The target is a DUF3284 domain-containing protein from Streptococcus, possibly just one domain of it. Its binding site spans helices, strands and loops, mixing hydrophobic patches with polar and charged side chains.

Target sequence: MIVTKQGEVPQKALFEAIVASLKKDYYESTKRVLEDSDIKTGLTYIKSFGAKNQHQVRITLEYFDAPNVYGVTFSSNRGKQHISYLLEEKAPQTTLITYQQENEITDVFQKANQFLMEKILKKSLERQIDAQLTGMIKYVKENNQEIENELTL

The starting design is a 71-residue minibinder with three helices: DTEEEIEELLEDIEEVLEKVKKKSNIASMLMDIGMINYLVFLVSLYAGPDSDAVKKVESLLEKLKIVPEKV

Here is the predicted structure of the unmutated complex.
Amino acid sequence: MIVTKQGEVPQKALFEAIVASLKKDYYESTKRVLEDSDIKTGLTYIKSFGAKNQHQVRITLEYFDAPNVYGVTFSSNRGKQHISYLLEEKAPQTTLITYQQENEITDVFQKANQFLMEKILKKSLERQIDAQLTGMIKYVKENNQEIENELTL
Amino acid sequence: DTEEEIEELLEDIEEVLEKVKKKSNIASMLMDIGMINYLVFLVSLYAGPDSDAVKKVESLLEKLKIVPEKV
């Protein structure tokens, strides 16, 4: 699944927002602060769910080429999903962002079922991802303006 | 049991959605949104096309209010 959106924001500012989300999620999950020097391919941590932490999902940073590419994998004994954000600078204040999502399925019956379900849910998922990208662009615009104002003190 | 797996996954989606509702900005919730999408993928492994799970998933995705709104 691929969703593309263009935003009137600098590439680096948009990429930094993605990295900030990773740092926050890492802290929420591990209670450790993620340093910039730790952010590289192979970084991994576990998120837990349920009252007894009985459901666990591993997050792995698969691609990290700042400010161009960010890719993570969600994995458990039930399946894997790869997601990526690809950023391309069109102009100093214009960035093309491409979200990609790819699932790994080994069971042929689950693969066939998921293919049907993906078709049914495609429009809802694409709308949700487009809303996410829109929100990211808006957030960066608002924060980028605040950062610039502080620098001109 | 397939129906039990689906119910557990739907409960996990609701758990993450409740975390998202408590967050004030998109940069603090991108990984939570990614987790919801992963859990929806897992539901898609078990749920049939005519199941109530499809309707439930669509309802949960609509509750995920990432679209910019007036503050």

Every structure and outcome here comes from computation, and none has been measured. Each trial edits the running best, which at first is the starting design.

Trial 1 changes E to I at position 5 and E to N at position 8, in the binder's first helix. Versus the running best, this variant is predicted to be the stronger binder. Both glutamates formed salt bridges with target R78. Now I5 rests against that arginine, N8 keeps a contact with target H55, and binder Y46 gains a hydrogen bond to R78. The new packing and bonding may outweigh the lost charge pairs, though neither edit can take sole credit. Both carry forward.

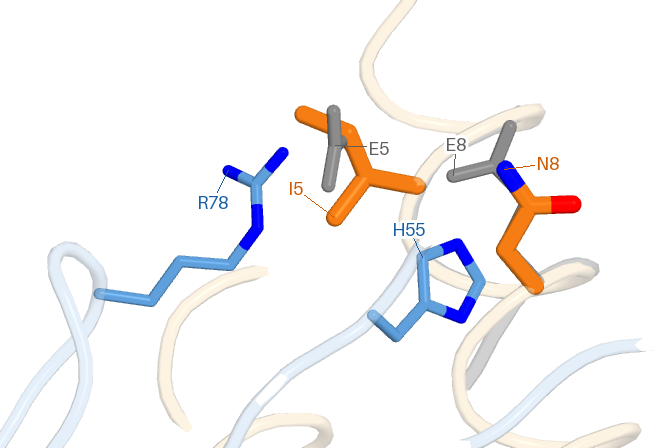
E to I at position 5 and E to N at position 8, with old side chains gray, new ones orange, and target H55 and R78 blue. In every panel, a dashed line is a polar contact in that particular model; only those that persist from model to model count as bonds in the text.

Trial 2 changes Y to I at position 38, in the second helix. The predicted effect on affinity is strongly detrimental. Tyrosine nestles among target V57, F74, S75 and G79 through Q81, hydrogen bonding to S76 and G79. Isoleucine reaches only F74 and Q81, suggesting that hydrophobicity alone cannot replace a long ring tipped with a hydroxyl.

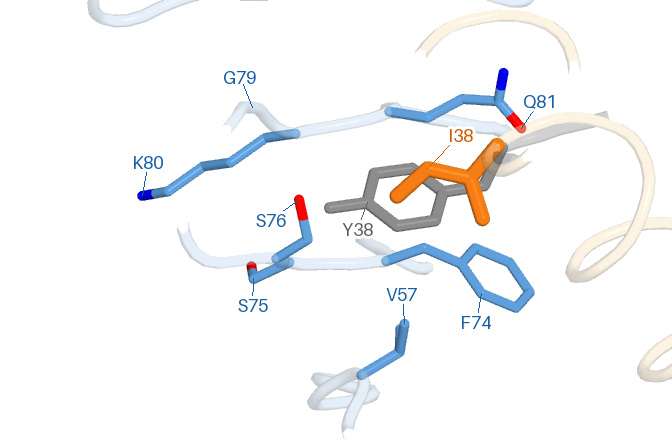
Y to I at position 38, with target V57, F74, S76, G79 and Q81.

Trial 3 changes L to N at position 42, in the second helix. The change seems to do nothing for predicted binding, so leucine stays. Asparagine loses touch with target G79 but still lies against R78, whose long, charged side chain can plausibly accommodate either an oily or a polar neighbor.

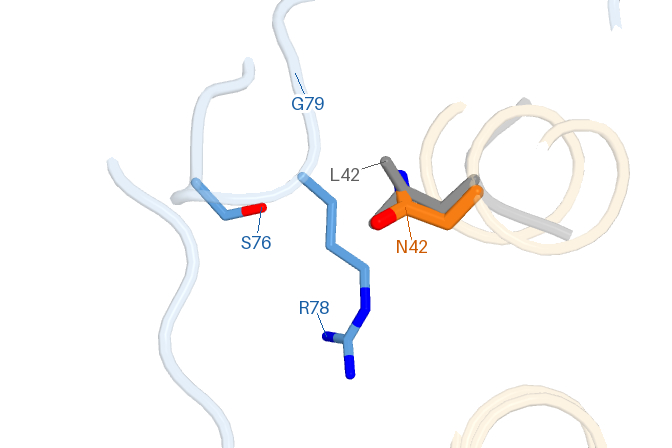
L to N at position 42, beside target S76, R78 and G79.

Trial 4 changes A to W at position 27 and Y to S at position 38, both in the second helix. This variant is predicted to bind far more weakly than the running best. Alanine fitted against target A17 and Y139, with backbone hydrogen bonding to S21, whereas bulky tryptophan only grazes S21. Serine retains just target Q81 from tyrosine's network, and the binder shifts on the target. Crowding at one position and a gap at the other could both contribute.

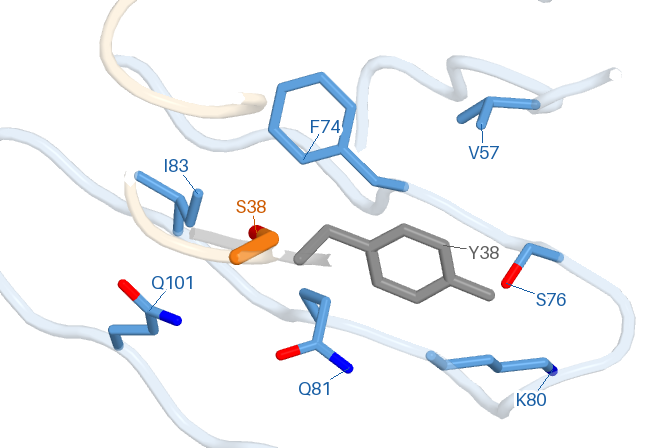
Y to S at position 38, with target V57, F74, S76, K80 and Q81.

Trial 5 changes I to Y at position 26, in the second helix, and L to F at position 64, in the third. The computed effect on affinity is detrimental. Isoleucine touched target G135, M136 and Y139, but tyrosine keeps only G135. Phenylalanine hardly meets target Q128, where leucine sat. Binder L30 also loses its packing against target S21 and Q132, so one or both rings may fit poorly.

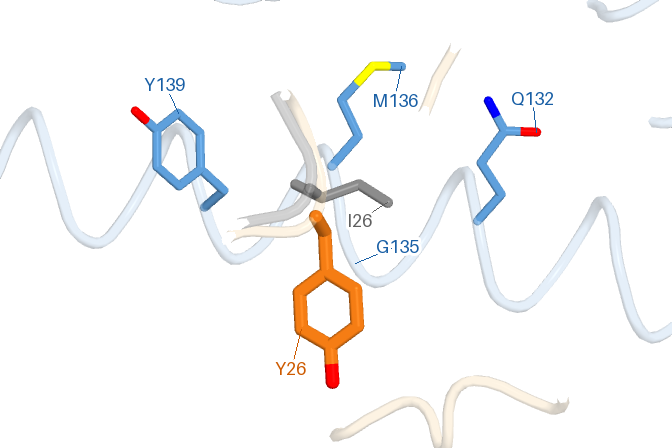
I to Y at position 26, near target Q132, G135, M136 and Y139.

Trial 6 changes D to Q at position 32, in the second helix. The change seems to hurt modelled binding. Aspartate sits near the negatively charged target D25 and E28, so removing its charge might look helpful. Yet glutamine makes little contact with them or with target K47, and binder F41, L42 and K65 each lose some packing. Lost attraction to K47 is a possible cause, but the contacts do not settle it.

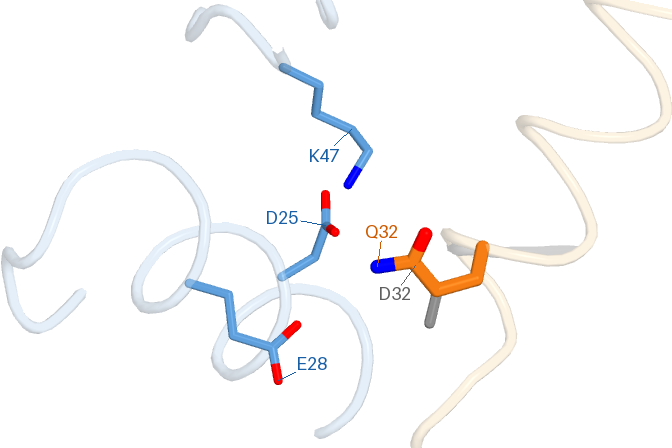
D to Q at position 32, with target D25, E28 and K47.

Trial 7 changes I to L at position 5 and L to F at position 45, late in the second helix. Against the running best, this variant is expected to be the weaker binder. Position 5 still leans on target R78. Phenylalanine keeps leucine's contacts with target I105 and Q110 but loses Q114. The ring may suit that patch less well, although the edits' effects cannot be separated.

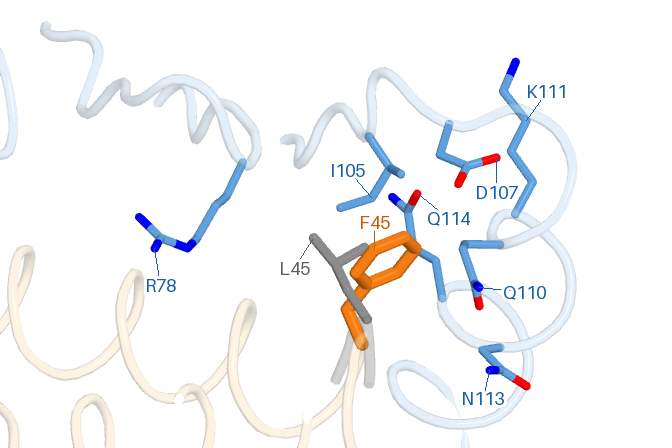
L to F at position 45, among target I105, Q110, N113 and Q114.

Trial 8 changes S to Q at position 28, in the second helix. No effect on affinity is expected, and serine stays. Serine lies against target K24, while glutamine merely brushes K24 and S21. The longer polar side chain apparently finds no useful partner.

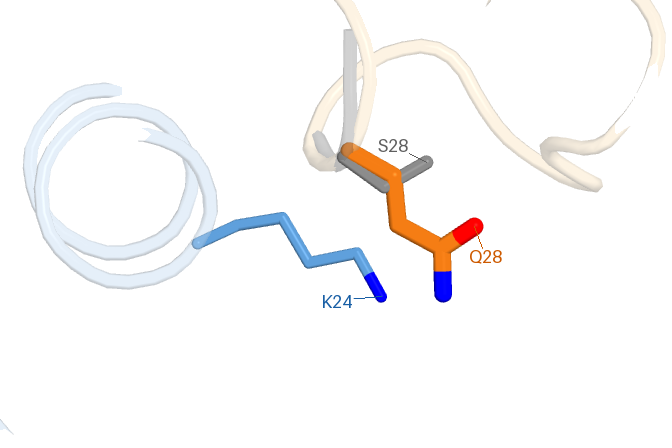
S to Q at position 28, beside target K24.

Trial 9 changes E to N at position 58, in the third helix. The change seems to leave predicted binding where it was, and is not kept. Glutamate's packing against target L121 gives way to a hydrogen bond between asparagine and target S124, plausibly an even trade.

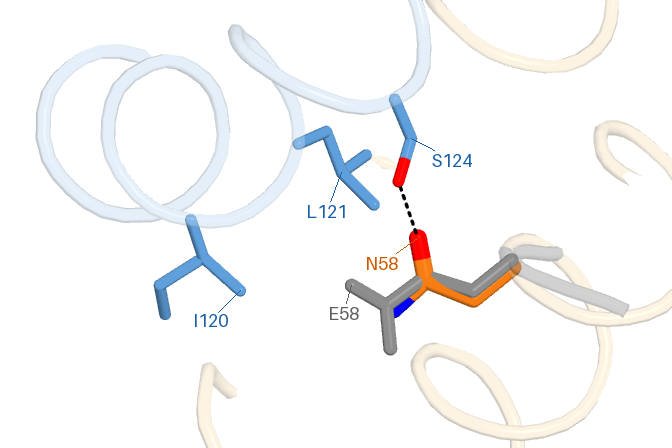
E to N at position 58, with target I120, L121 and S124.

Trial 10 changes P to L at position 68, late in the third helix. Versus the running best, this variant is modelled as the stronger binder. Proline scarcely reached target A131, whereas leucine settles against A131 and Q132. Its greater reach and better fit to helical geometry may both help. Elsewhere, binder D32 gains a salt bridge with target K47, and the first helix trades some contact with target F49 and H55 for G50 and A51. The edit carries forward.

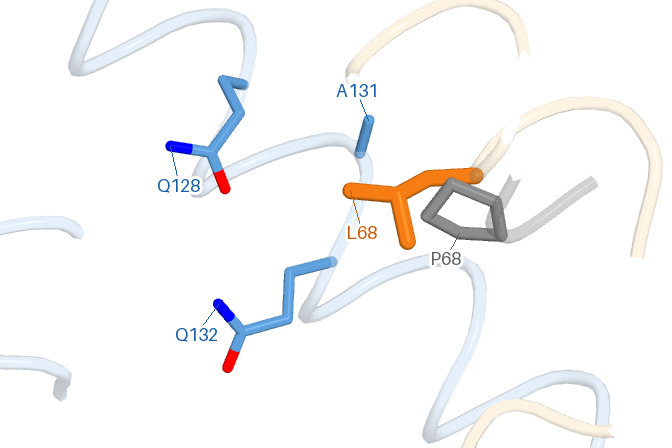
P to L at position 68, near target Q128, A131 and Q132.

Trial 11 changes E to S at position 15, in the first helix. The expected effect on affinity is negligible, so glutamate stays. Glutamate touches target G50 and hydrogen bonds to the backbone of A51, while the shorter serine barely reaches either. Those loop contacts appear to be worth little.

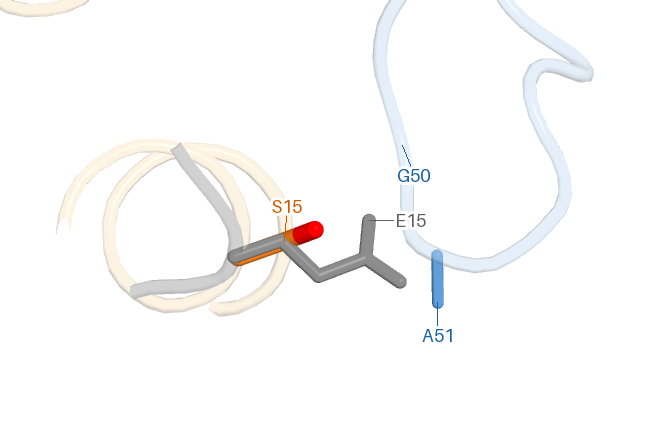
E to S at position 15, beside target G50 and A51.

Trial 12 changes L to I at position 45 and G to K at position 48, in the loop after the second helix. Together they seem to do nothing for computed binding, and neither is kept. Isoleucine retains target Q110, loses I105 and Q114, and adds a backbone hydrogen bond to N113. Lysine, like glycine, only skims target N113 and M117. A new hydrogen bond from binder S44 to target Q114 may help offset the lost packing.

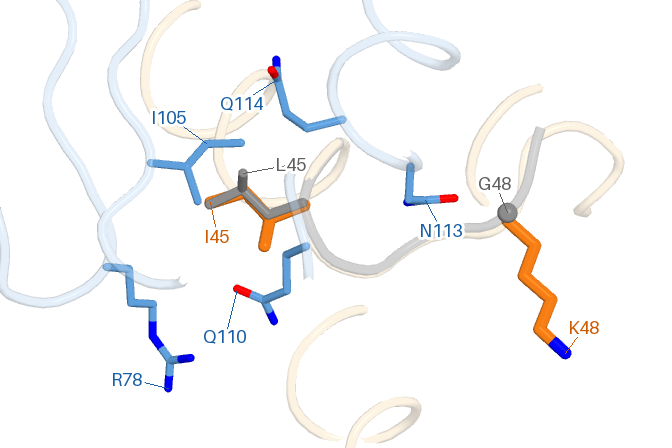
L to I at position 45 and G to K at position 48, with target I105, Q110, N113 and Q114.

Trial 13 changes N to E at position 8, restoring the starting residue. This variant is predicted to bind about as well as the running best, so asparagine stays. By now asparagine has no stable target contact, while glutamate touches and hydrogen bonds to target H55. The tie hints that position 5 mattered more in trial 1, though the design has changed since then.

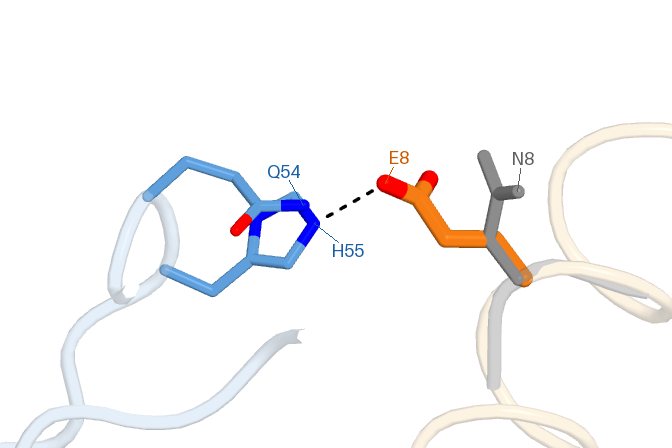
N to E at position 8, near target Q54 and H55.

Trial 14 changes E to K at position 58. No effect on affinity is predicted, and glutamate stays. Lysine preserves the contact with target L121 and adds I120, presumably through its hydrocarbon stem. With acidic, neutral and basic residues faring alike, charge appears unimportant here.

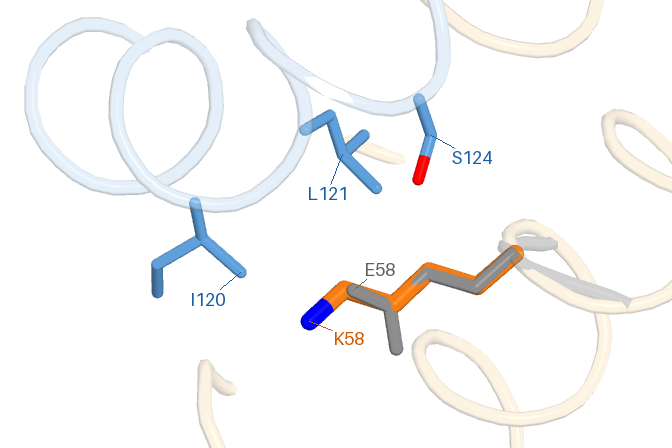
E to K at position 58, with target I120, L121 and S124.

Trial 15 changes L to R at position 45 and L to S at position 61, in the third helix. The pair seems to hurt predicted binding. Arginine still touches target Q114 and hydrogen bonds to T106, Q110 and the R78 backbone, but gives up I105. Serine hydrogen bonds to target S124, replacing leucine's packing against S124 and L125. The polar bonds apparently fail to repay the lost hydrophobic contact, though either edit could be responsible.

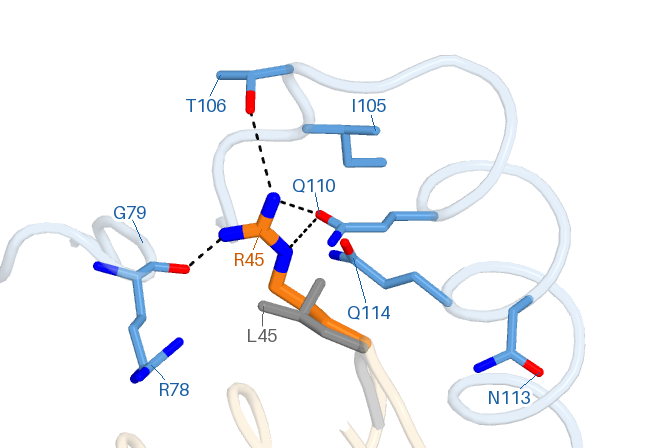
L to R at position 45, among target R78, I105, T106, Q110 and Q114.

Trial 16 changes L to N at position 42 again, now with leucine at position 68. Versus the running best, this variant is expected to be an equally good binder, and it is not kept. Both side chains rest on target R78, reinforcing the impression that this position tolerates some polarity.

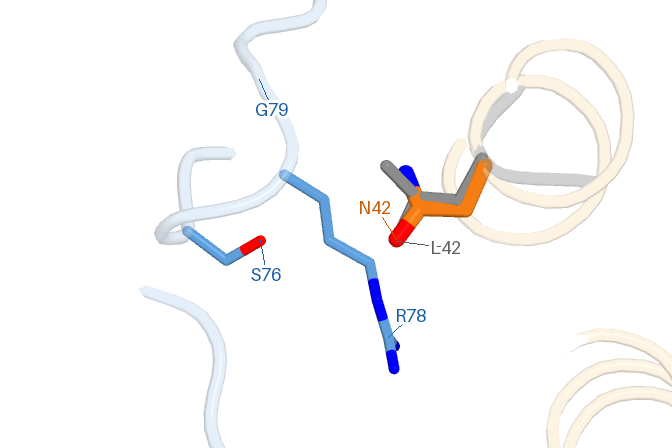
L to N at position 42, with target S76, R78 and G79.

The overall best is the design from trial 10, carrying E to I at position 5, E to N at position 8 and P to L at position 68. It is predicted to bind far better than the start, and its interface is modelled with confidence.

Final sequence: DTEEIIENLLEDIEEVLEKVKKKSNIASMLMDIGMINYLVFLVSLYAGPDSDAVKKVESLLEKLKIVLEKV

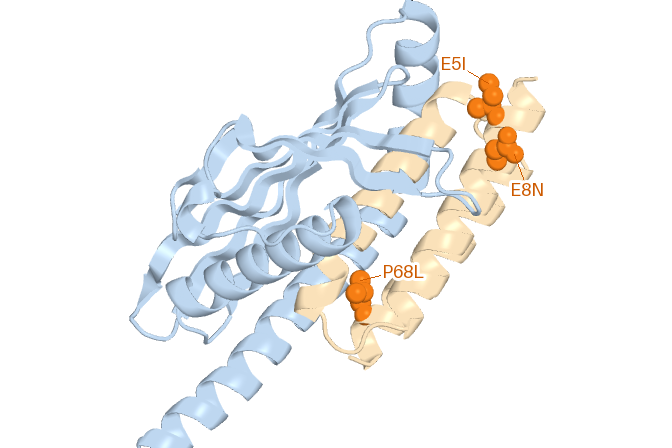
The final complex, with the target pale blue, the binder pale orange and side chains that differ from the start as orange spheres.

The predictions favor a binder anchored by its second helix. The clearest preference is tyrosine at position 38, combining aromatic packing near target V57 and F74 with hydrogen bonds to S76 and G79. Binder L30, M31, M35 and F41 supply broad hydrophobic contact, though no trial edits them. Aspartate is favored over glutamine at position 32, near target K47, despite its acidic neighbors. Toward the binder's ends, the predictions favor leucine over proline at position 68, against target A131 and Q132, and isoleucine at position 5, against target R78, although that gain comes from a paired edit.

They also favor keeping alanine at position 27 and aliphatic side chains at 26, 45, 61 and 64, again on the evidence of paired edits. Positions 8, 15, 28, 42 and 58 tolerate the single edits tried. What the predictions discourage is shrinking the side chain at position 38, putting large rings where smaller hydrophobic residues already fit, and trading packing against target I105 and L125 for extra hydrogen bonds.